# Fitting a nanobody to the strands and helices of a plasmid stabilization protein

How do you grip a surface where greasy side chains sit among charges, hydroxyls and strand backbone? Covering the greasy parts is favorable, but any polar group buried along the way gives up water and needs a new partner. That is the problem posed by this site on a plasmid stabilization protein from the Parcubacteria group.

The target sequence: MAKYIVLTTSLFDREAGKLAKFHRNITDVLSSVIFVLENDPFNNSRHYDIRKLESVKHGEGQFRIRLGQWRIRYDVEDDKVILYSFRDRKEGY

The starting nanobody: QVQLVESGGGLVQAGGSLKVSCAASGRFSVALYKAWFRQAPGKEREFVSGIDLSGIAKYADSVKGRFTISRDNTKNTVSLQMDSLKPEDTAVYYCAARSSSNLKAPIPEKYDYWGQGTQVTVSS

Predicted structure:
């Protein structure tokens, strides 16, 4: 049973849409991340590649989950997980 | 917390076309799966079309070939182009979204967020 509601920002949606144009699996990747985060966003199970980023403030995506080459930044506000960015590890300029 | 807003409804003659659009207002949105449903008076709300983040679309048999769903990642909008309209297409059209990781059949109970609806009326 999901404990959290996963929401996105407009920036996240734009980045995810861009990635989806070049990577056929983006919907599956995001679905997998949402499954993890709607149940265990603090990684209490210690099963996931999740880190809290010391230099980042709440509201700016303090947490990062990594799934293969993909990185998603998020915060947790009450019963909500808010996704801020979706990046490929090889993203340059 | 997610507010969906539809636009573009109206009155049109049979055989005509309309385009309805949906956007999230406010700070938050939903990315994975968005859909259009419709409800005629005295009938249950029924699935019309859906589109996932990758742009893969599905359509109800009754609208296939006449309706086209699309999403614009720049504007964060989802639109439904409705061509060759029939009086049977008369309904309130609702935008809906899912945040859950589990994709399910196109039934209303699986959608978490709904717009207020926009009226489409097709006269003979």
């Amino acid at each position: 049973m999901a404990k959290y509601i996963v929401l996105t920002t407009s920036l996240f949606d734009r980045e995810a849409g861009k990635l989806a144009k070049f990577h056929r699996n983006i919907t599956d990747v995001l679905s997998s991340v949402i499954f993890v985060l709607e149940n265990d966003p603090f990684n209490n199970s210690r099963h996931y590649d999740i880190r809290k980023l010391e230099s980042v403030k709440h509201g700016e995506g303090q947490f990062r989950i990594r799934l293969g080459q993909w990185r998603i930044r998020y915060d947790v506000e009450d019963d909500k997980v808010i996704l801020y960015s979706f990046r490929d590890r090889k993203e340059g300029y | 917390q997610v507010q969906l807003v539809e636009s573009g409804g109206g009155l049109v003659q049979a055989g005509g076309s309309l385009k309805v659009s949906c956007a999230a207002s406010g700070r938050f949105s939903v990315a994975l799966y968005k859909a259009w449903f419709r409800q005629a008076p005295g009938k249950e709300r029924e699935f019309v079309s859906g589109i996932d983040l990758s742009g893969i679309a599905k359509y109800a048999d009754s609208v296939k070939g006449r309706f086209t769903i699309s999403r614009d990642n720049t504007k964060n909008t989802v639109s439904l182009q409705m061509d060759s309209l029939k009086p049977e297409d008369t309904a309130v059209y609702y935008c809906a979204a899912r945040s859950s990781s589990n994709l399910k059949a196109p039934i209303p109970e699986k959608y978490d967020y709904w717009g207020q609806g926009t009226q489409v009326t097709v006269s003979s």

All structures and outcomes here are computed, not measured. Numbering runs sequentially along each chain, with no antibody scheme, and residues are the nanobody's unless marked as the target's.

At the start, the CDR1 loop lies along the target's first strand, CDR2 meets the target's helices, and CDR3 reaches the target's helical stretch from Ser31 to Glu38.

## The three loops across the site

What comes of threonine in place of Asp52 and phenylalanine in place of Leu53 in CDR2, with glycine in place of Ser101 in CDR3? Predicted binding is weaker. Thr52 still rests on the target's Thr27, and Phe53 extends from the target's Ala16 to Gly17 and Leu30. Glycine, however, gives up serine's hydrogen bond to the target's Glu38 and its packing on Ile34 and Phe35, which may outweigh the ring's gains.

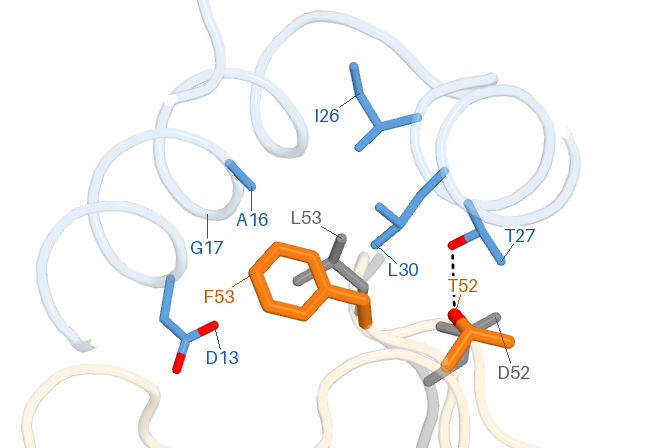
Phenylalanine in place of Leu53 and threonine in place of Asp52 near the target's Ala16, Thr27 and Leu30, with old side chains gray, new ones orange and target residues blue. Throughout, dashed lines are the polar contacts of just the one model drawn; some don't hold up in repeat predictions, and the text doesn't count them.

How about glycine in place of Arg27 in CDR1 and asparagine in place of Ser100 in CDR3? The modelled interaction gets much weaker, with no reliable placement of the nanobody. Arg27 forms a salt bridge with the target's Glu77, while Ser100 only grazes the target. Glycine removes that bridge and may loosen the loop, but neither change is tested alone.

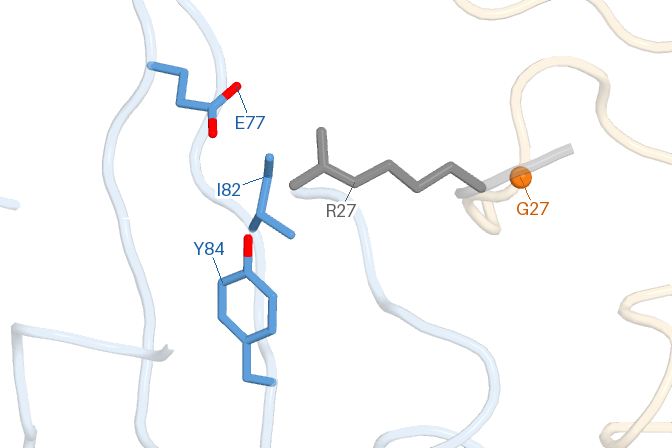
Glycine in place of Arg27, with the target's Glu77, Ile82 and Tyr84.

What if we put leucine in place of Ala31, methionine in place of Ser101 and lysine in place of Tyr113? This is predicted to weaken binding greatly, leaving the pose uncertain. Leucine adds bulk near the target's Thr8, methionine lacks serine's hydroxyl, and lysine in CDR3 brings charge toward the target's greasy Ile5 and Leu7. Any of these could be costly.

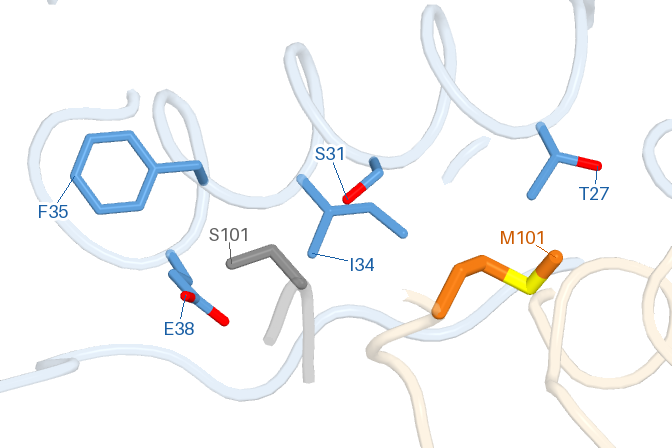
Methionine in place of Ser101, laid onto the earlier pose, with the target's Ser31, Ile34 and Glu38.

## The first strand and its neighbors

Does it help to have glutamine in place of both Arg27 and Leu32, and phenylalanine in place of Tyr113? The variant comes out ahead in the prediction, and these changes carry forward. The pose shifts. Leu32 had packed on the target's Leu30, Ser31 and Ile34; Gln32 keeps Ile34 and hydrogen-bonds to the target's Val6 backbone, as a long amide can. Phe113 settles on the target's Ile5 and Leu7, which tyrosine only brushed. Together these gains seem to outweigh losing Arg27's salt bridge.

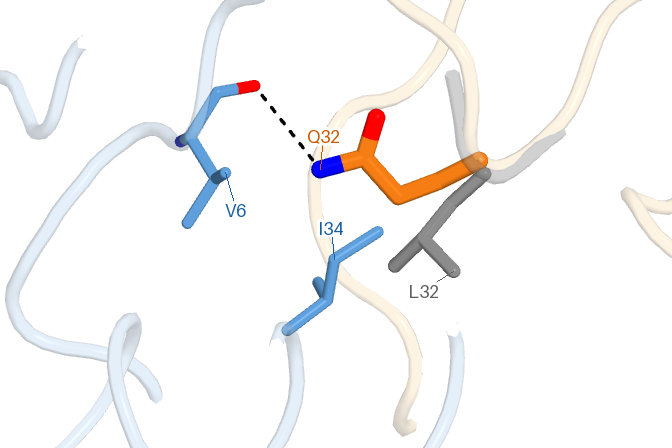
Glutamine in place of Leu32, with the old binder laid onto the new pose, beside the target's Val6 and Ile34.

What happens with tyrosine in place of Phe28, threonine in place of Ala57 and tyrosine in place of Phe113? Predicted binding is far weaker. Tyr28 keeps phenylalanine's contacts with the target's Leu7, Thr9 and Ile82, and position 57 in CDR2 stays clear of the target. Tyr113 loses the target's Leu7. Hydroxyls may suit this greasy patch poorly, though the contacts hardly explain so large a drop.

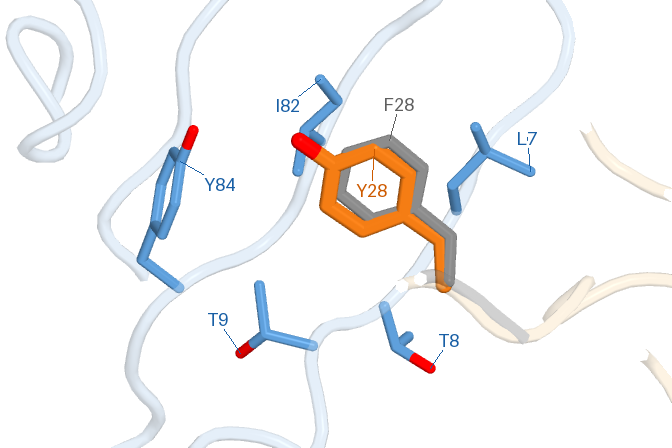
Tyrosine in place of Phe28, with the target's Leu7, Thr9 and Ile82.

## The helices and the strand beside them

How does CDR2 fare with alanine in place of Leu53 and leucine in place of Ser54? It comes out far behind in the prediction, without a dependable pose. In the best design so far, Leu53 leans on the target's Leu30, and Ser54 skims the target's Thr27 and Asp28. Shrinking the first may cost packing, while enlarging the second may crowd a polar spot.

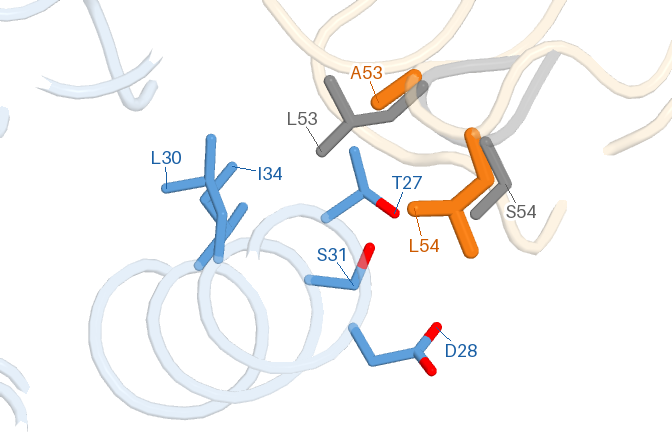
Alanine in place of Leu53 and leucine in place of Ser54, laid onto the earlier pose, with the target's Thr27, Asp28 and Leu30.

And valine in place of Ser29, with aspartate in place of Ser101? The modelled interaction gets much weaker, and no clear docking emerges. Ser29 pairs backbone to backbone with the target's Thr8, which a branched side chain might disturb. Ser101 now hydrogen-bonds to the target's Glu38 through both backbone and side chain, so aspartate would probably set acid against acid.

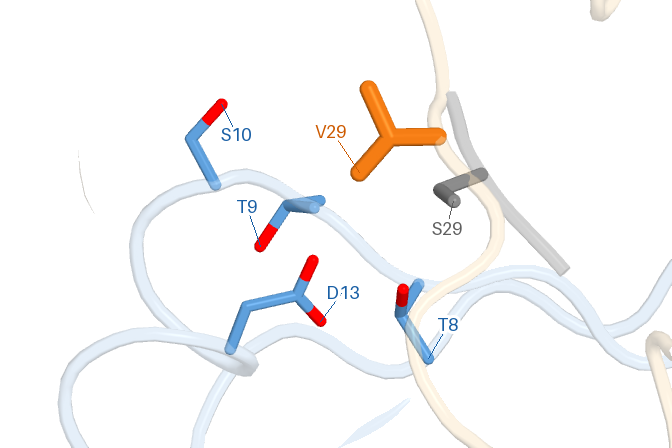
Valine in place of Ser29, with the target's Thr8, Thr9, Ser10 and Asp13.

What follows from valine in place of Phe28, proline in place of Leu53 and methionine in place of Ser101? Predicted binding is far weaker, and the arrangement is unresolved. Valine has less reach than the ring that covers the target's Leu7 and Ile82, proline constrains CDR2 beside the target's Leu30, and methionine offers the target's Glu38 no hydroxyl. Their effects cannot be separated.

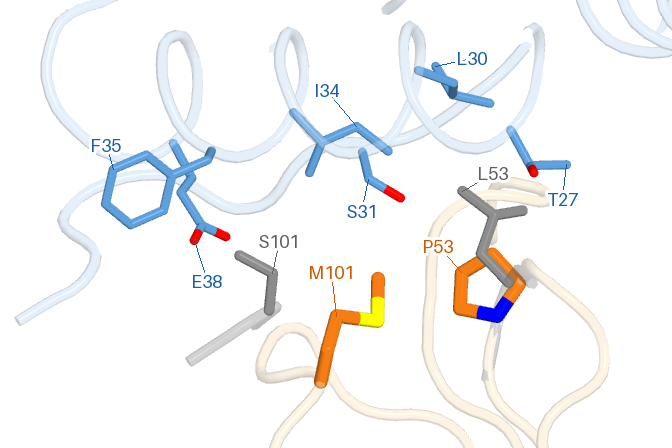
Methionine in place of Ser101 and proline in place of Leu53, laid onto the earlier pose, with the target's Leu30, Ile34 and Glu38.

What about tyrosine in place of Ser29 and isoleucine in place of both Ser54 and Ser101? These are predicted to weaken binding sharply, with no trustworthy pose. The serines sit by the target's Thr8, Thr27 and Glu38 respectively, and larger, greasier side chains plausibly crowd those polar neighbors.

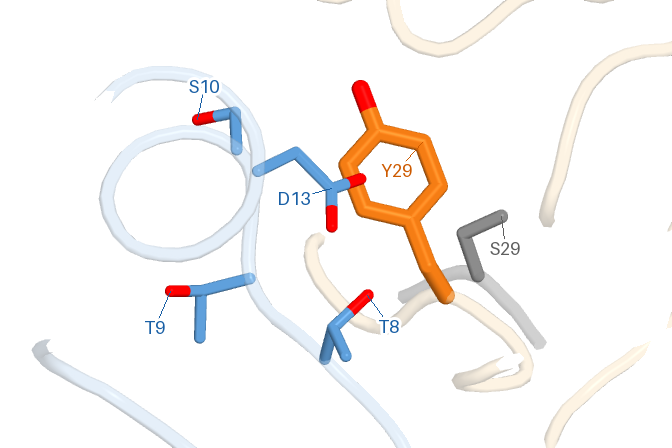
Tyrosine in place of Ser29, with the target's Thr8, Thr9, Ser10 and Asp13.

Where do threonine in place of Leu53 and aspartate in place of Ser100 leave the design? It comes out behind in the prediction. Thr53 trades the target's Leu30 for Ile34 and a hydrogen bond to the target's Ser31. Asp100 reaches the target's Met1 and Ala2 but sits near its like-charged Glu38. That repulsion, and Phe113 slipping off the target's Leu7, may outweigh new contacts made by Ala31.

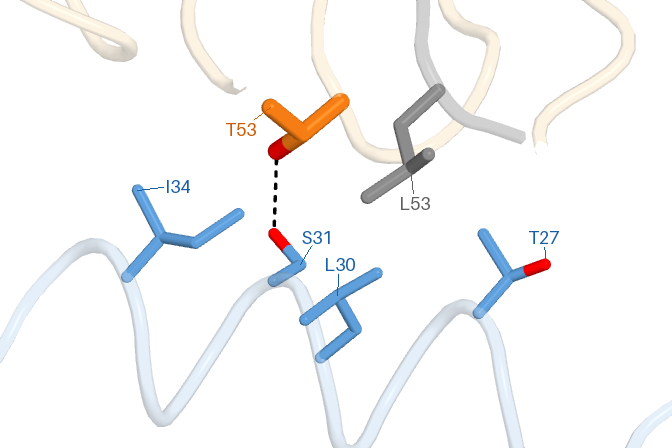
Threonine in place of Leu53, with the target's Thr27, Leu30, Ser31 and Ile34.

What is the effect of asparagine in place of Gln32 and leucine in place of Ser101? The modelled interaction gets far weaker, and the nanobody's position becomes doubtful. Asparagine, a carbon shorter, may not reach the target's Val6 backbone, and leucine's side chain cannot hydrogen-bond to the target's Glu38.

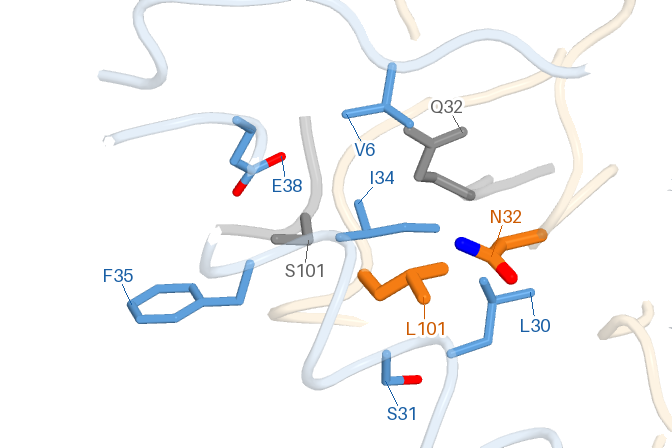
Leucine in place of Ser101 and asparagine in place of Gln32, with the target's Val6, Ile34 and Glu38.

How does CDR3 take threonine in place of Ser99 and phenylalanine in place of Ser101? Predicted binding is weaker. Thr99 touches the target's Ile5 just as serine does. Phe101 finds room against the target's Leu30, Ser31 and Ile34, but the hydrogen bonds to Glu38 vanish. Bulk can evidently fit here, yet seems not to repay that loss.

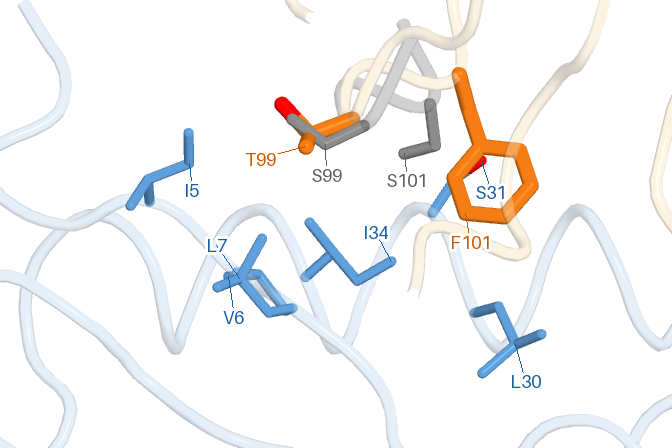
Phenylalanine in place of Ser101 and threonine in place of Ser99, with the old binder laid onto the new pose, near the target's Ile5, Leu30 and Ile34.

## CDR1 and CDR2 around the target's Thr8 and Asp13

What do glycine in place of Ser29 and proline in place of Ala31 do in CDR1? The pair is predicted to strengthen binding, and both are kept. As the pose shifts, Val30 takes over Ser29's backbone pairing with the target's Thr8. Pro31, where alanine made little contact, packs on the target's Leu7, which Phe28 leaves. In CDR2, Asp52 gains a hydrogen bond to the target's Thr27. Flexible glycine and rigid proline may together reshape CDR1 to fit the strand.

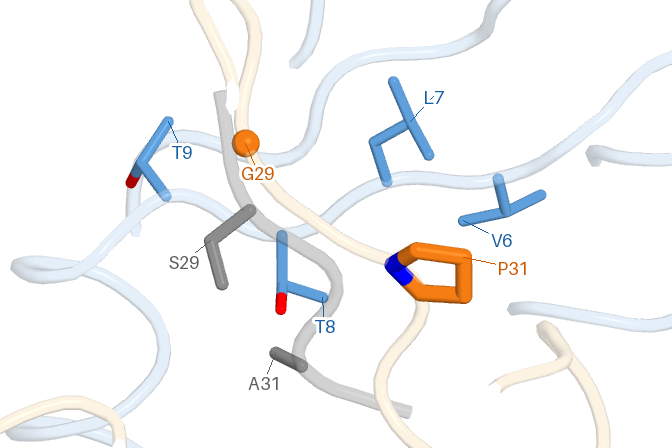
Glycine in place of Ser29 and proline in place of Ala31, with the old binder laid onto the new pose, along the target's Val6 to Thr9.

What about isoleucine in place of Phe28, with alanine in place of Pro31? The variant falls far behind in the prediction and has no settled pose. The changes remove the aromatic ring on the target's Ile82 and the proline on its Leu7. Restoring alanine while Gly29 remains may also leave the loop too floppy.

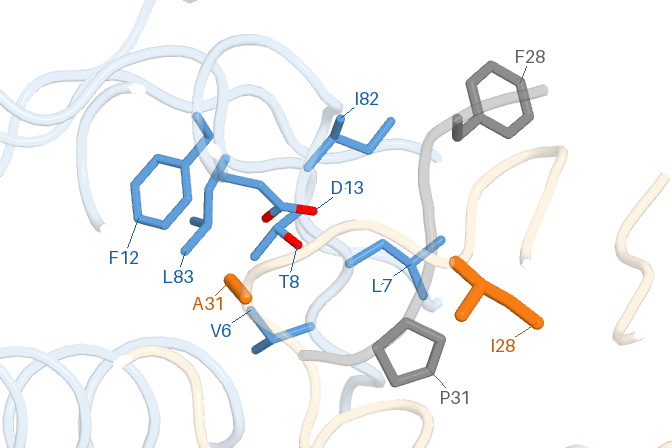
Alanine in place of Pro31 and isoleucine in place of Phe28, laid onto the earlier pose, with the target's Leu7, Thr8 and Ile82.

How does the design respond to methionine in place of Phe28 and tyrosine in place of both Pro31 and Leu53? Predicted binding is much weaker, with no convincing complex. The proline on the target's Leu7 is lost again, as is the ring on its Ile82. Leu53 now nestles among the target's Phe12, Asp13, Ala16 and Leu30, where tyrosine may be too large.

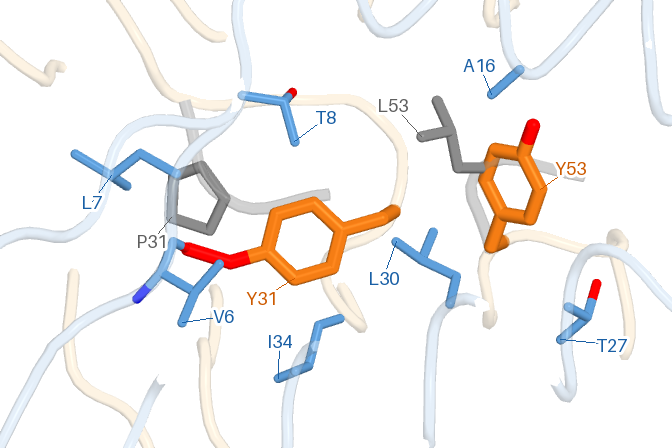
Tyrosine in place of Leu53 and Pro31, with the target's Leu7, Ala16 and Leu30.

What does alanine in place of both Leu53 and Ser54 bring? The modelled interaction gets stronger, and both changes stay. Of leucine's partners, Ala53 retains only the target's Asp13, while Ala54 swaps serine's hydrogen bond to the target's Thr27 for packing on Ile26. Elsewhere, Phe28, Gln32 and Asp52 gain packing on the target's Lys80, Thr8 and Thr27 respectively. A slimmer CDR2 may let the nanobody seat better. Ala53 fared poorly in the round that paired it with Leu54, so its value probably depends on its neighbor or the pose.

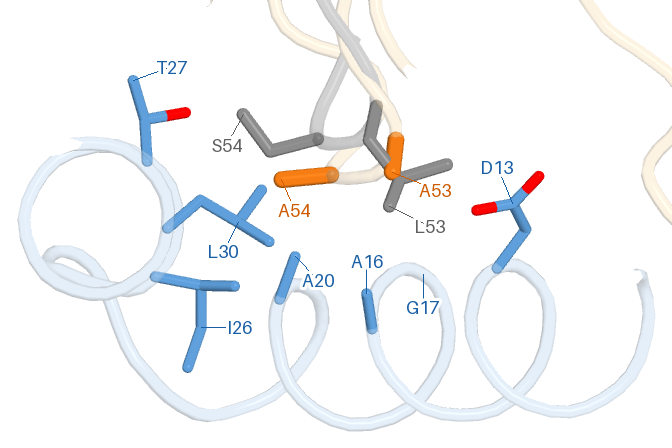
Alanine in place of Leu53 and Ser54, with the target's Asp13, Ala16, Ile26 and Thr27.

## The whole interface

That round gives the best design overall, with a confidently modelled interface and predicted binding far stronger than at the start. Its changed positions are Gln27, Gly29, Pro31, Gln32, Ala53, Ala54 and Phe113.

The final sequence: QVQLVESGGGLVQAGGSLKVSCAASGQFGVPQYKAWFRQAPGKEREFVSGIDAAGIAKYADSVKGRFTISRDNTKNTVSLQMDSLKPEDTAVYYCAARSSSNLKAPIPEKYDFWGQGTQVTVSS

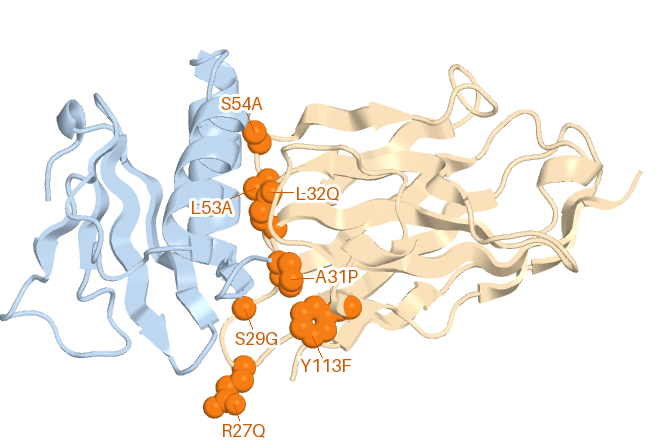
The final complex, with the target pale blue, the nanobody pale orange and side chains that differ from the start as orange spheres.

## What this target wants

Along the target's strands, the predictions favor backbone hydrogen bonds flanked by nonpolar packing. Val30 bonds to the target's Thr8, and Ser99 to its Val6. Pro31 covers the target's Leu7, Phe113 its Ile5, and Phe28 its Glu77, Lys80 and Ile82. Glycine suits position 29, and a long polar glutamine at 32 lies against the target's Thr8 and Ile34.

Against the helices, they favor small side chains and polar partners: alanines at 53 and 54, Asp52 bonded to the target's Thr27, and Ser101 bonded to its Ser31. The framework contributes too, with Arg71 and Asn73 engaging the target's Asp13 and Asn76 its Ser10.

The predictions discourage bulk at 29, 31 and 54, acids near the target's Glu38, and replacing Phe28 or Ser101. Since every round combines changes, these preferences are inferences from combinations, with no single change tested alone.